# Designing a minibinder against a Rhodobacterales NUDIX domain-containing protein

The starting design is a 78-residue, three-helix minibinder set against a NUDIX domain-containing protein from Rhodobacterales. All structures and binding effects described here are computed predictions, not measurements.

Target sequence, possibly one domain of the protein: MKAVEKAVAAVVRPVGADLELLLFRHPLAGVQLPKGMVEPGETCTAAALRELHEEPGLHLSVKPQPIGVWNRYIPHRPGKGRVAQKHIWHIFALEVNNPLPNHWHHRAEGSPAEDGLIFEFFWRPLGPRLHKEVQSLFAPSVKKILYHYHQEANLAGP

Starting design: NDDDEEEEEEDREELKELQREFLRILQNGIDPSALRALAAKYKRLKDRMERRGDDDDDAVELAEQVIENLLKLIREQQ

The predicted pose of the binder on its target:
Amino acid sequence: MKAVEKAVAAVVRPVGADLELLLFRHPLAGVQLPKGMVEPGETCTAAALRELHEEPGLHLSVKPQPIGVWNRYIPHRPGKGRVAQKHIWHIFALEVNNPLPNHWHHRAEGSPAEDGLIFEFFWRPLGPRLHKEVQSLFAPSVKKILYHYHQEANLAGP
Amino acid sequence: NDDDEEEEEEDREELKELQREFLRILQNGIDPSALRALAAKYKRLKDRMERRGDDDDDAVELAEQVIENLLKLIREQQ
Repeated sequence: MKAVEKAVAAVVRPVGADLELLLFRHPLAGVQLPKGMVEPGETCTAAALRELHEEPGLHLSVKPQPIGVWNRYIPHRPGKGRVAQKHIWHIFALEVNNPLPNHWHHRAEGSPAEDGLIFEFFWRPLGPRLHKEVQSLFAPSVKKILYHYHQEANLAGP
Repeated sequence: NDDDEEEEEEDREELKELQREFLRILQNGIDPSALRALAAKYKRLKDRMERRGDDDDDAVELAEQVIENLLKLIREQQ
């Protein structure tokens, strides 16, 4: 089984007594968190910081805090050349107190598959149903972020 | 013939073409039959990359995400 490691950056800011999470809209794939593969010889925390530099254009001095891991299993399919895979998503919180824009755009860089696309960055409150507002691949990561900050209070129902 | 690098480059070029096609559909008004045709193209590209077994997991993952979003948009038109 092939293992692939990815780093997810949960940038969180205070707004009064509440917290907001940084999200972006991929014009074709929907609402996501900053994420990228951990490169050979790179730590997971370094990958999280690199992805924040590459995608939203942020240079943060905050130390990433590990808050969870999500494992995604991709089975071998008959007639396909790829072996079964385990994707390990390391989730890091970056709690920022410096002023950051409420909304901005950034041109995707470093990935040939996404070259030329414009990502829209914005903030959303860490509400109990936030996981329903993101592309489904990111819902487990958002749930772990919510659990870390809200300890599962009010995750059920409307 | 060891042409894996050429095949990967061709897949990246097709991915860019499909992205341009999707953007055009979004600009010209959402047409469910155009979205279905595009989803089929993304599925074929995804299958080709998976069959080759290359290590470009980001491209396969992107195709998967785009297919899901296309299917969501189709459902919203019904």

Binder helix 3 supplies most of the interface. At one end, its acidic D57, E61 and E64 face a basic patch of target K2, K6, K35, R72 and R82. Further along, Q65 and E68 meet the target's Q135–L137 stretch, while V66 and N69 rest on target L28 and A29. Helix 1 also covers target L28, using Q19, F22 and L23, and E50 in helix 2 forms a salt bridge with target R77. Residues belong to the binder unless identified as the target's.

1. The prediction for E50->A, R51->E and E68->T is affinity-neutral. A50 gives up the salt bridge to target R77, and the shorter T68 loses the hydrogen bonds to target Q135 and S136. New hydrogen bonds may compensate, from the E51 backbone to target K80 and from Q65 to target Q32 and Q135. The starting design is retained.

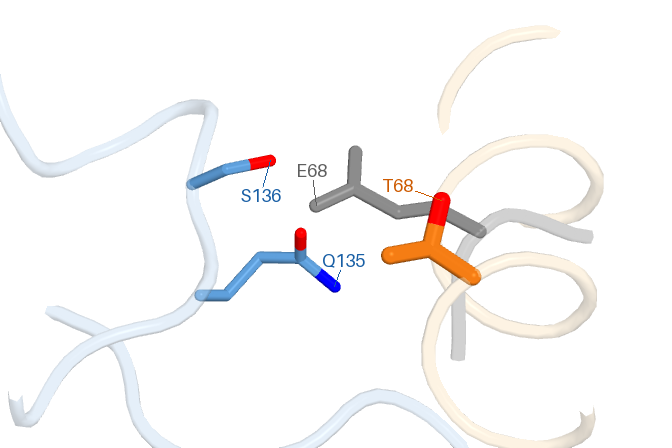
E68->T beside target Q135 and S136, with the old side chain gray, the new one orange and target residues blue. These views use one predicted model apiece and draw its polar contacts as dashes; the discussion ignores those that don't recur across predictions.

2. In the model, L15->H, K46->R and E61->V seem to leave affinity intact. Neither H15 nor R46 holds a steady target contact. Valine removes the salt bridges from E61 to target K6, K35 and R72, and the contacts do not explain why that loss is tolerated. The edits are dropped.

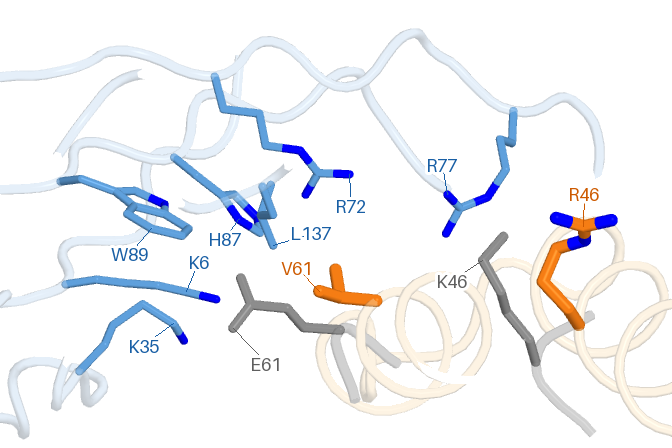
E61->V and K46->R, with target K6, K35, R72, R77 and L137.

3. Binding is computed for R12->L, D57->S, Q65->M and V66->I, which together help it. L12 gains packing on target A113, and I66 keeps valine's contacts with target L28 and A29. M65 leaves target A29 but adds target Q32 and F138, suggesting that a flexible nonpolar chain suits this partly hydrophobic surface. S57 trades salt bridges to target K2 and R82 for a hydrogen bond to target K6, while D58 pairs with target K35. No edit can be credited alone, and all four enter the best design so far.

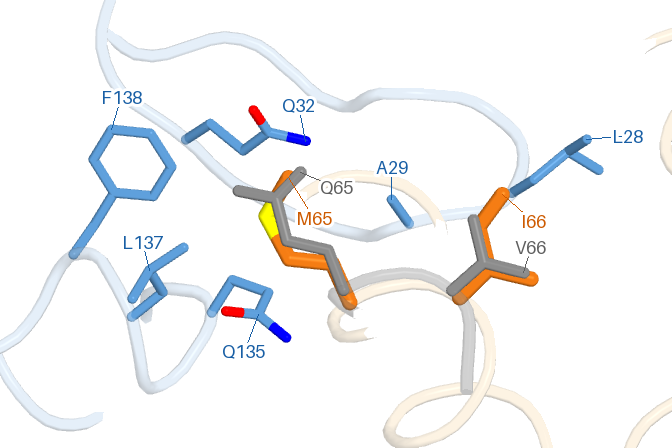
Q65->M and V66->I among target L28, A29, Q32, Q135, L137 and F138.

4. If F22->W and E50->Y are made, the binder is expected to bind worse than the best design so far. W22 still lies on target L28, while Y50 abandons the salt bridge to target R77 and leans on target R82. Added bulk at either position may be responsible, since removing the E50 charge is tolerated in variant 1. Neither edit is kept.

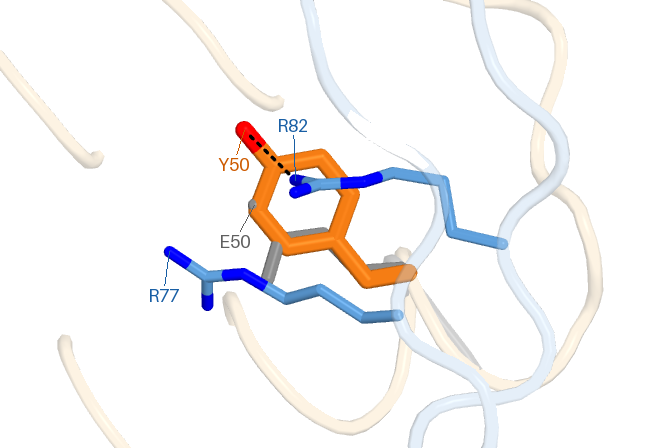
E50->Y with target R77 and R82.

5. F22->M, E50->V, G53->H and N69->H are predicted to be affinity-neutral. M22 stays on target L28, V50 touches target R77 without pairing charges, and the H53 backbone bonds to target R82. H69 exchanges a hydrogen bond to the target L28 backbone for broader packing. Losses at S57, D58 and M65 may cancel any gain, and the variant is set aside.

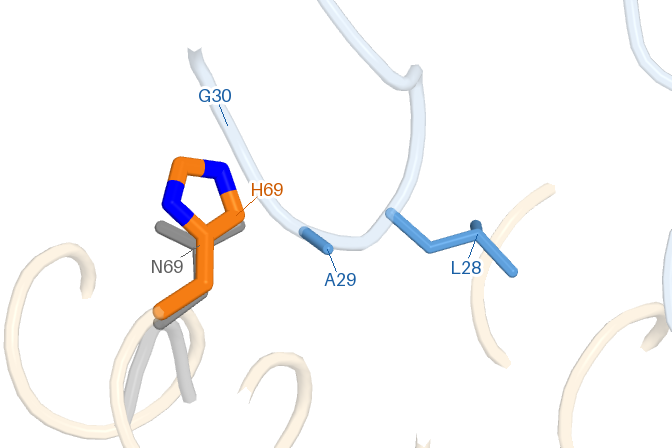
N69->H beside target L28, A29 and G30.

6. E61->L with L62->Q seems to diminish predicted affinity. L61 still meets target L137 but cannot form salt bridges, and Q62 shifts from target H26 and E114 to target A113. Because variant 2 tolerates losing the same bridges, the polar replacement at 62 is a plausible cause, though it is not isolated. Both edits are discarded.

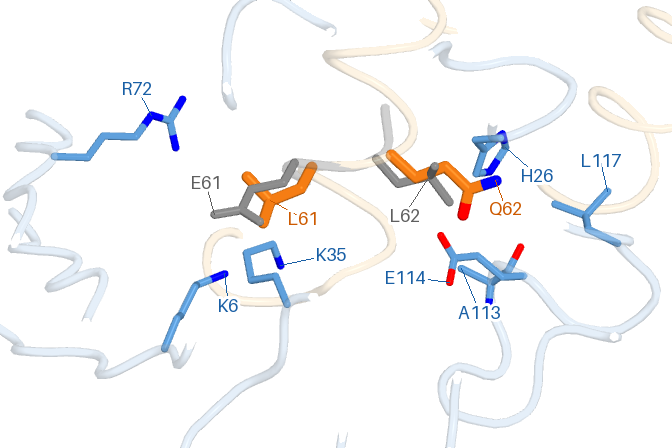
E61->L and L62->Q, with target K6, H26, K35, R72, A113 and E114.

7. Binding is modelled for F22->H, D47->S, D54->E and I66->A, which neither help nor hurt it. H22 remains on target L28, and positions 47 and 54 stay peripheral. The small A66 largely withdraws from target L28 and A29, perhaps offset by M65 reaching target A29 and K16 bonding to the target P112 backbone. Nothing is carried forward.

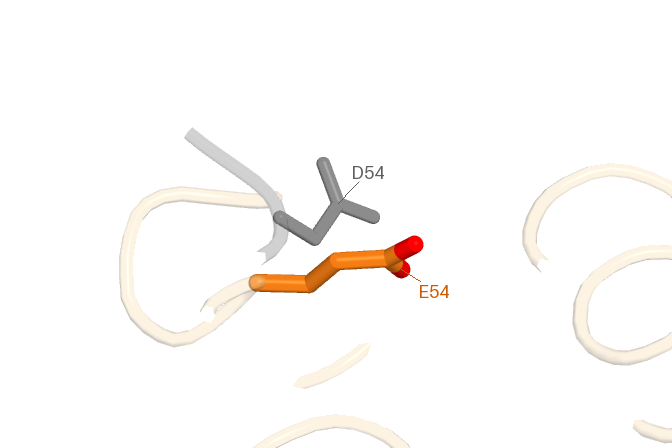
D54->E, with no target residue near enough to be drawn.

8. With D56->M, D58->Y and E64->W, the binder is predicted to bind far worse. Beforehand, D56 only grazes target M37, but D58 pairs with target K6 and K35, and E64 with target R72. Replacing acids with bulky, uncharged groups probably suits this basic patch poorly. The variant cannot be placed reliably on the target, so its contacts are unknown. It is rejected.

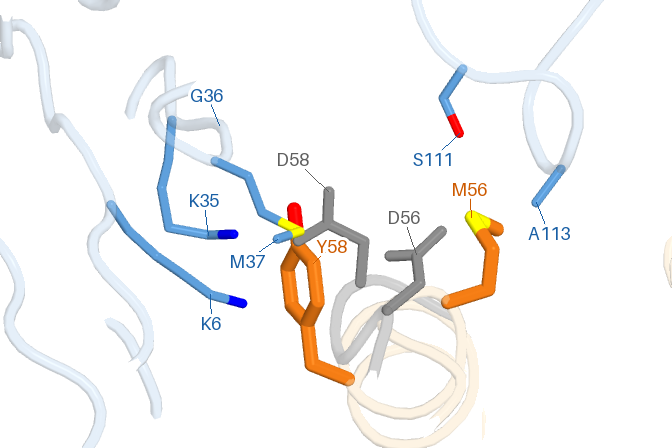
D58->Y and D56->M laid onto the earlier design's pose, near target K6, K35 and M37.

9. The prediction for L15->E, E50->Y, R52->A and E61->H is affinity-reducing. Position 15 stays marginal, Y50 loses the salt bridge to target R77, and A52 loses a backbone hydrogen bond to target R82. H61 replaces glutamate's salt bridges with a hydrogen bond to target R72. The cause may be shared, although Y50 also appears in variant 4. The edits are dropped.

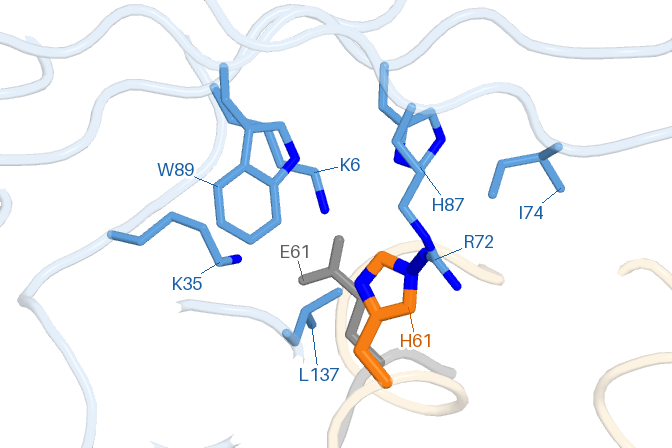
E61->H among target K6, K35, R72 and L137.

10. L26->M, R51->E, L62->Y and I66->V seem to leave computed affinity intact. M26 has no stable contact, and E51 loses a backbone hydrogen bond to target R82. Y62 preserves packing on target H26, as V66 does on target L28 and A29, suggesting some freedom of size at both positions. The best design so far stands.

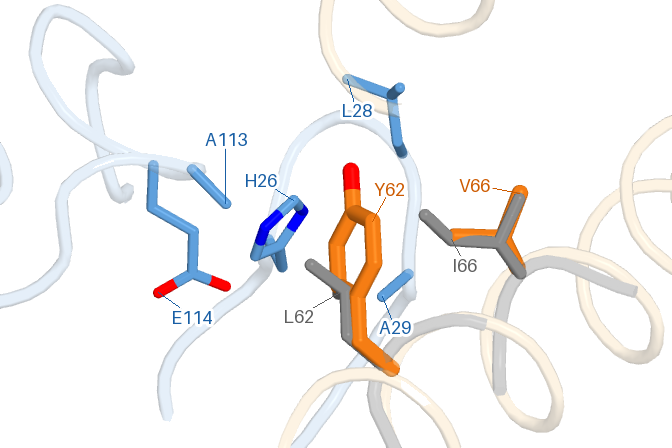
L62->Y and I66->V, with target H26, L28, A29 and E114.

11. Binding is computed for D47->E and S57->M, which make little difference. E47 loses a faint contact with target R77. M57 swaps the hydrogen bond to target K6 for packing on target R82 and H87, while D58 loses its bridge to target K35. The exchange appears even and is not adopted.

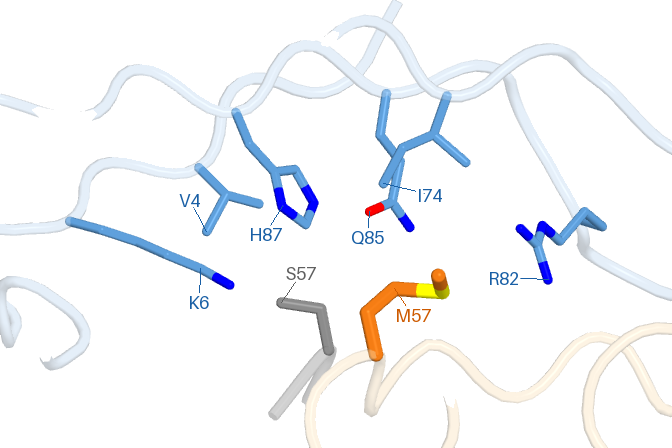
S57->M near target K6, R82 and H87.

12. If L23->V, G53->P and L62->M are made, the binder is expected to bind about equally well. The shorter V23 retreats from target L28, while M62 maintains contact with target H26. P53 settles against target G81 and forms a backbone hydrogen bond with target V83, possibly making up the loss. These edits are left behind.

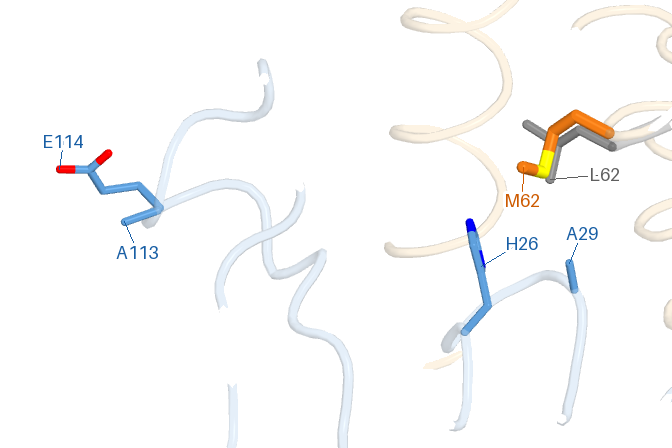
L62->M beside target H26, A29, A113 and E114.

13. Q19->M with N69->Q is predicted to be affinity-enhancing. M19 stays on target L28 and exchanges target L117 for target A113 and E114. Q69 keeps packing on target A29 but loses the hydrogen bond to the target L28 backbone. A more nonpolar cover over that leucine could explain the gain, though the edits are not separated. Both join the best design so far.

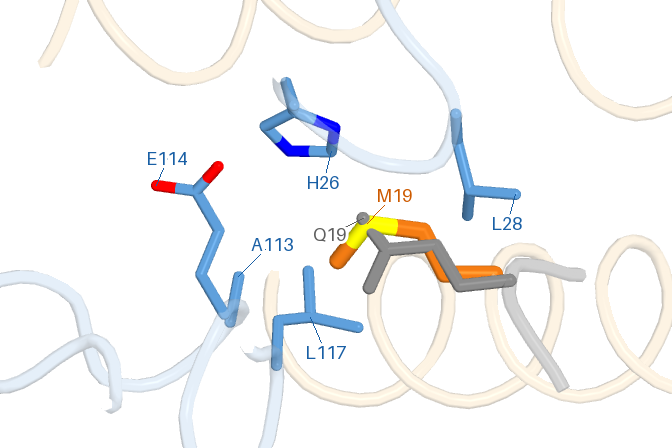
Q19->M among target L28, A113, E114 and L117.

14. E13->R, L26->K, R51->Y and L73->H seem to preserve modelled affinity. Positions 13 and 73 remain off the interface. The other two gain firmer contacts, with K26 bonding to the target P27 backbone and Y51 lying against target G79 and K80. The contacts do not explain the absence of a benefit, and the variant is not kept.

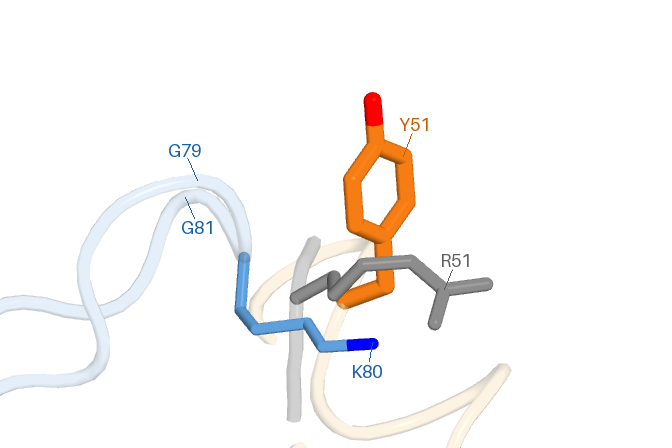
R51->Y beside target G79, K80 and G81.

15. Binding is modelled for E50->L, D55->T, E64->Y and E68->Q, which neither help nor hurt it. L50 leaves target R82, T55 and Y64 forfeit salt bridges to target K2 and R72 respectively, and Q68 loses hydrogen bonds to target Q135 and S136. These acids appear dispensable, perhaps helped by Y64 packing on target L137. The best design so far is unchanged.

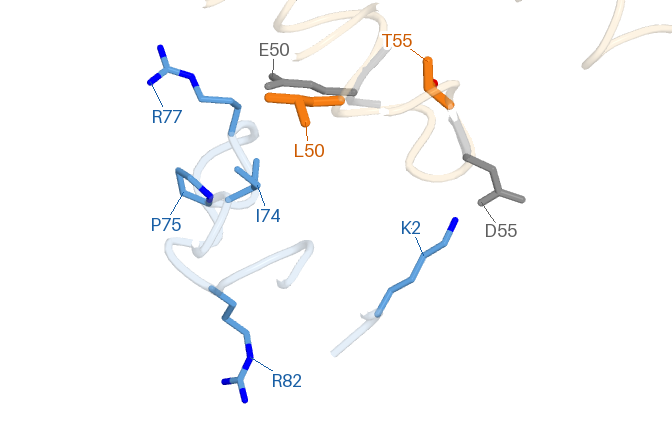
E50->L and D55->T, with target K2, I74, P75, R77 and R82.

16. With E50->D, R51->Y and R52->T, the binder is predicted to bind about as well as before. Where E50 rests on target R82, D50 bonds to it through the backbone and pairs with target R77. Y51 packs more closely on target K80, and T52 only brushes target R82. Despite the added contacts, the variant does not advance.

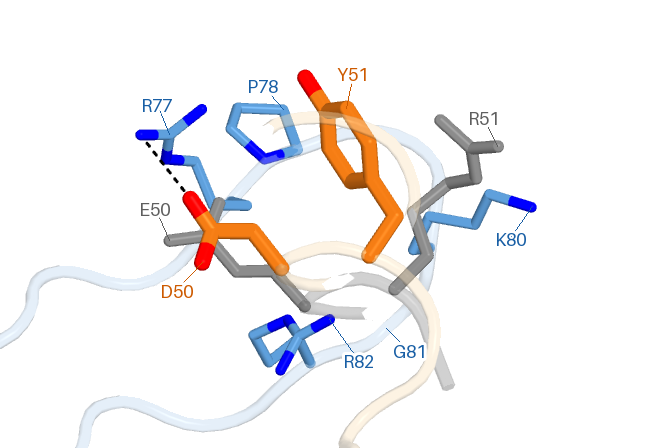
R51->Y and E50->D near target R77, K80 and R82.

17. The prediction for E50->D, R51->Y and A63->V is affinity-enhancing. D50 again pairs with target R77, and Y51 lies on target G79 and K80, with a backbone hydrogen bond to the latter. Position 63 has no steady target contact before or after. Comparison with variant 16 points to adding V63, retaining R52, or both. Valine might improve packing within the binder, while the R52 backbone bonds to target R82. All three edits are carried forward.

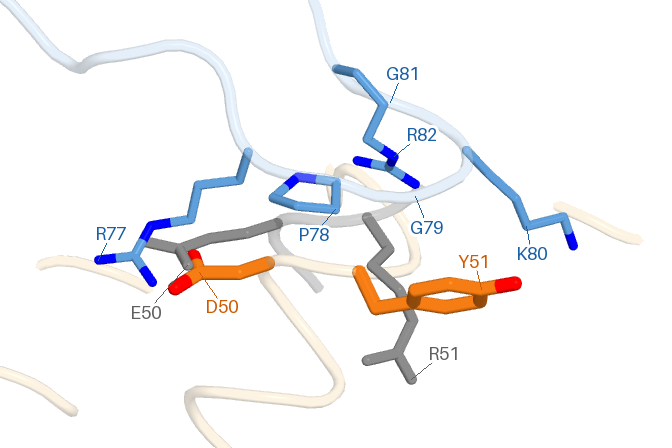
R51->Y and E50->D along the target loop from R77 to R82.

18. L26->K, Y42->F and R52->T seem to leave predicted affinity intact. K26 gains a hydrogen bond to the target P27 backbone, F42 stays off the interface, and T52 loses the backbone bond to target R82. This tolerance hints that V63 matters more than R52 in variant 17, although compensation is possible. The edits are not kept.

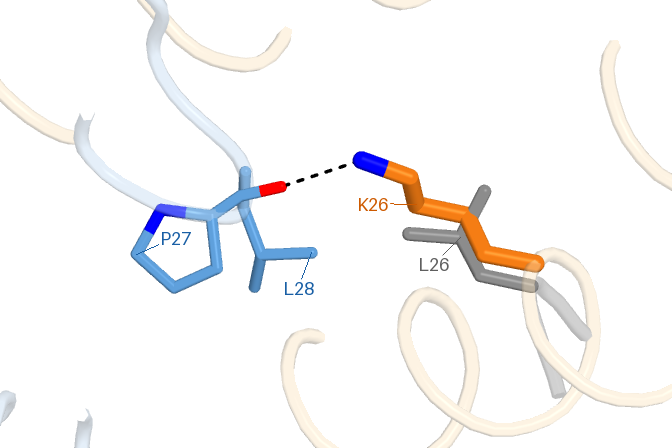
L26->K beside target P27 and L28.

The best design overall is variant 17, which combines the edits of variants 3, 13 and 17. It is predicted to bind far better than the starting design, with a confidently modelled interface.

Final design: NDDDEEEEEEDLEELKELMREFLRILQNGIDPSALRALAAKYKRLKDRMDYRGDDDSDAVELVEMIIEQLLKLIREQQ

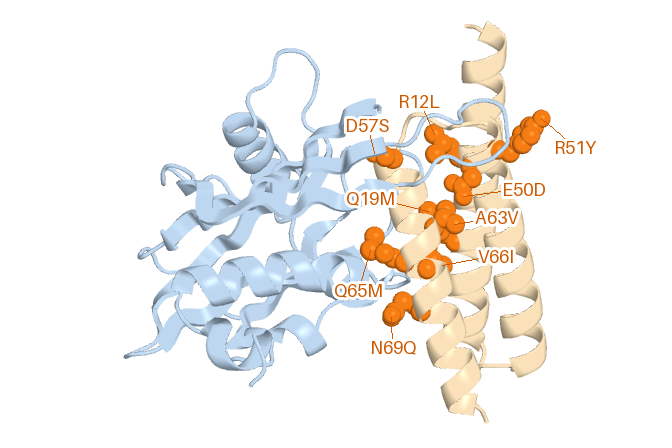
The whole final complex, with the target pale blue, the binder pale orange and side chains that differ from the start as orange spheres.

The predictions favor a binder that brings nonpolar side chains to two target surfaces. M19, F22, L23 and I66 surround target L28, assisted by Q69, while M65 reaches target L137 and F138. Methionines at 19 and 65 both arrive in improved variants, though always alongside other edits. Position 62, against target H26, accepts leucine, methionine or tyrosine.

The target's basic patch favors acids on helix 3, with D58 and E61 facing target K6 and K35, although individual salt bridges can be lost without a predicted penalty. Along the target's R77–R82 loop, the favored arrangement is a short acid at 50 and an aromatic ring at 51, a pair that improves predicted binding only when accompanied by R52 and V63.

The predictions argue most strongly against replacing the acids at 56, 58 and 64 together with bulky, uncharged residues. They also disfavor the combinations containing tyrosine at 50, tryptophan at 22, glutamine at 62, or leucine or histidine at 61, though none of these is tested alone.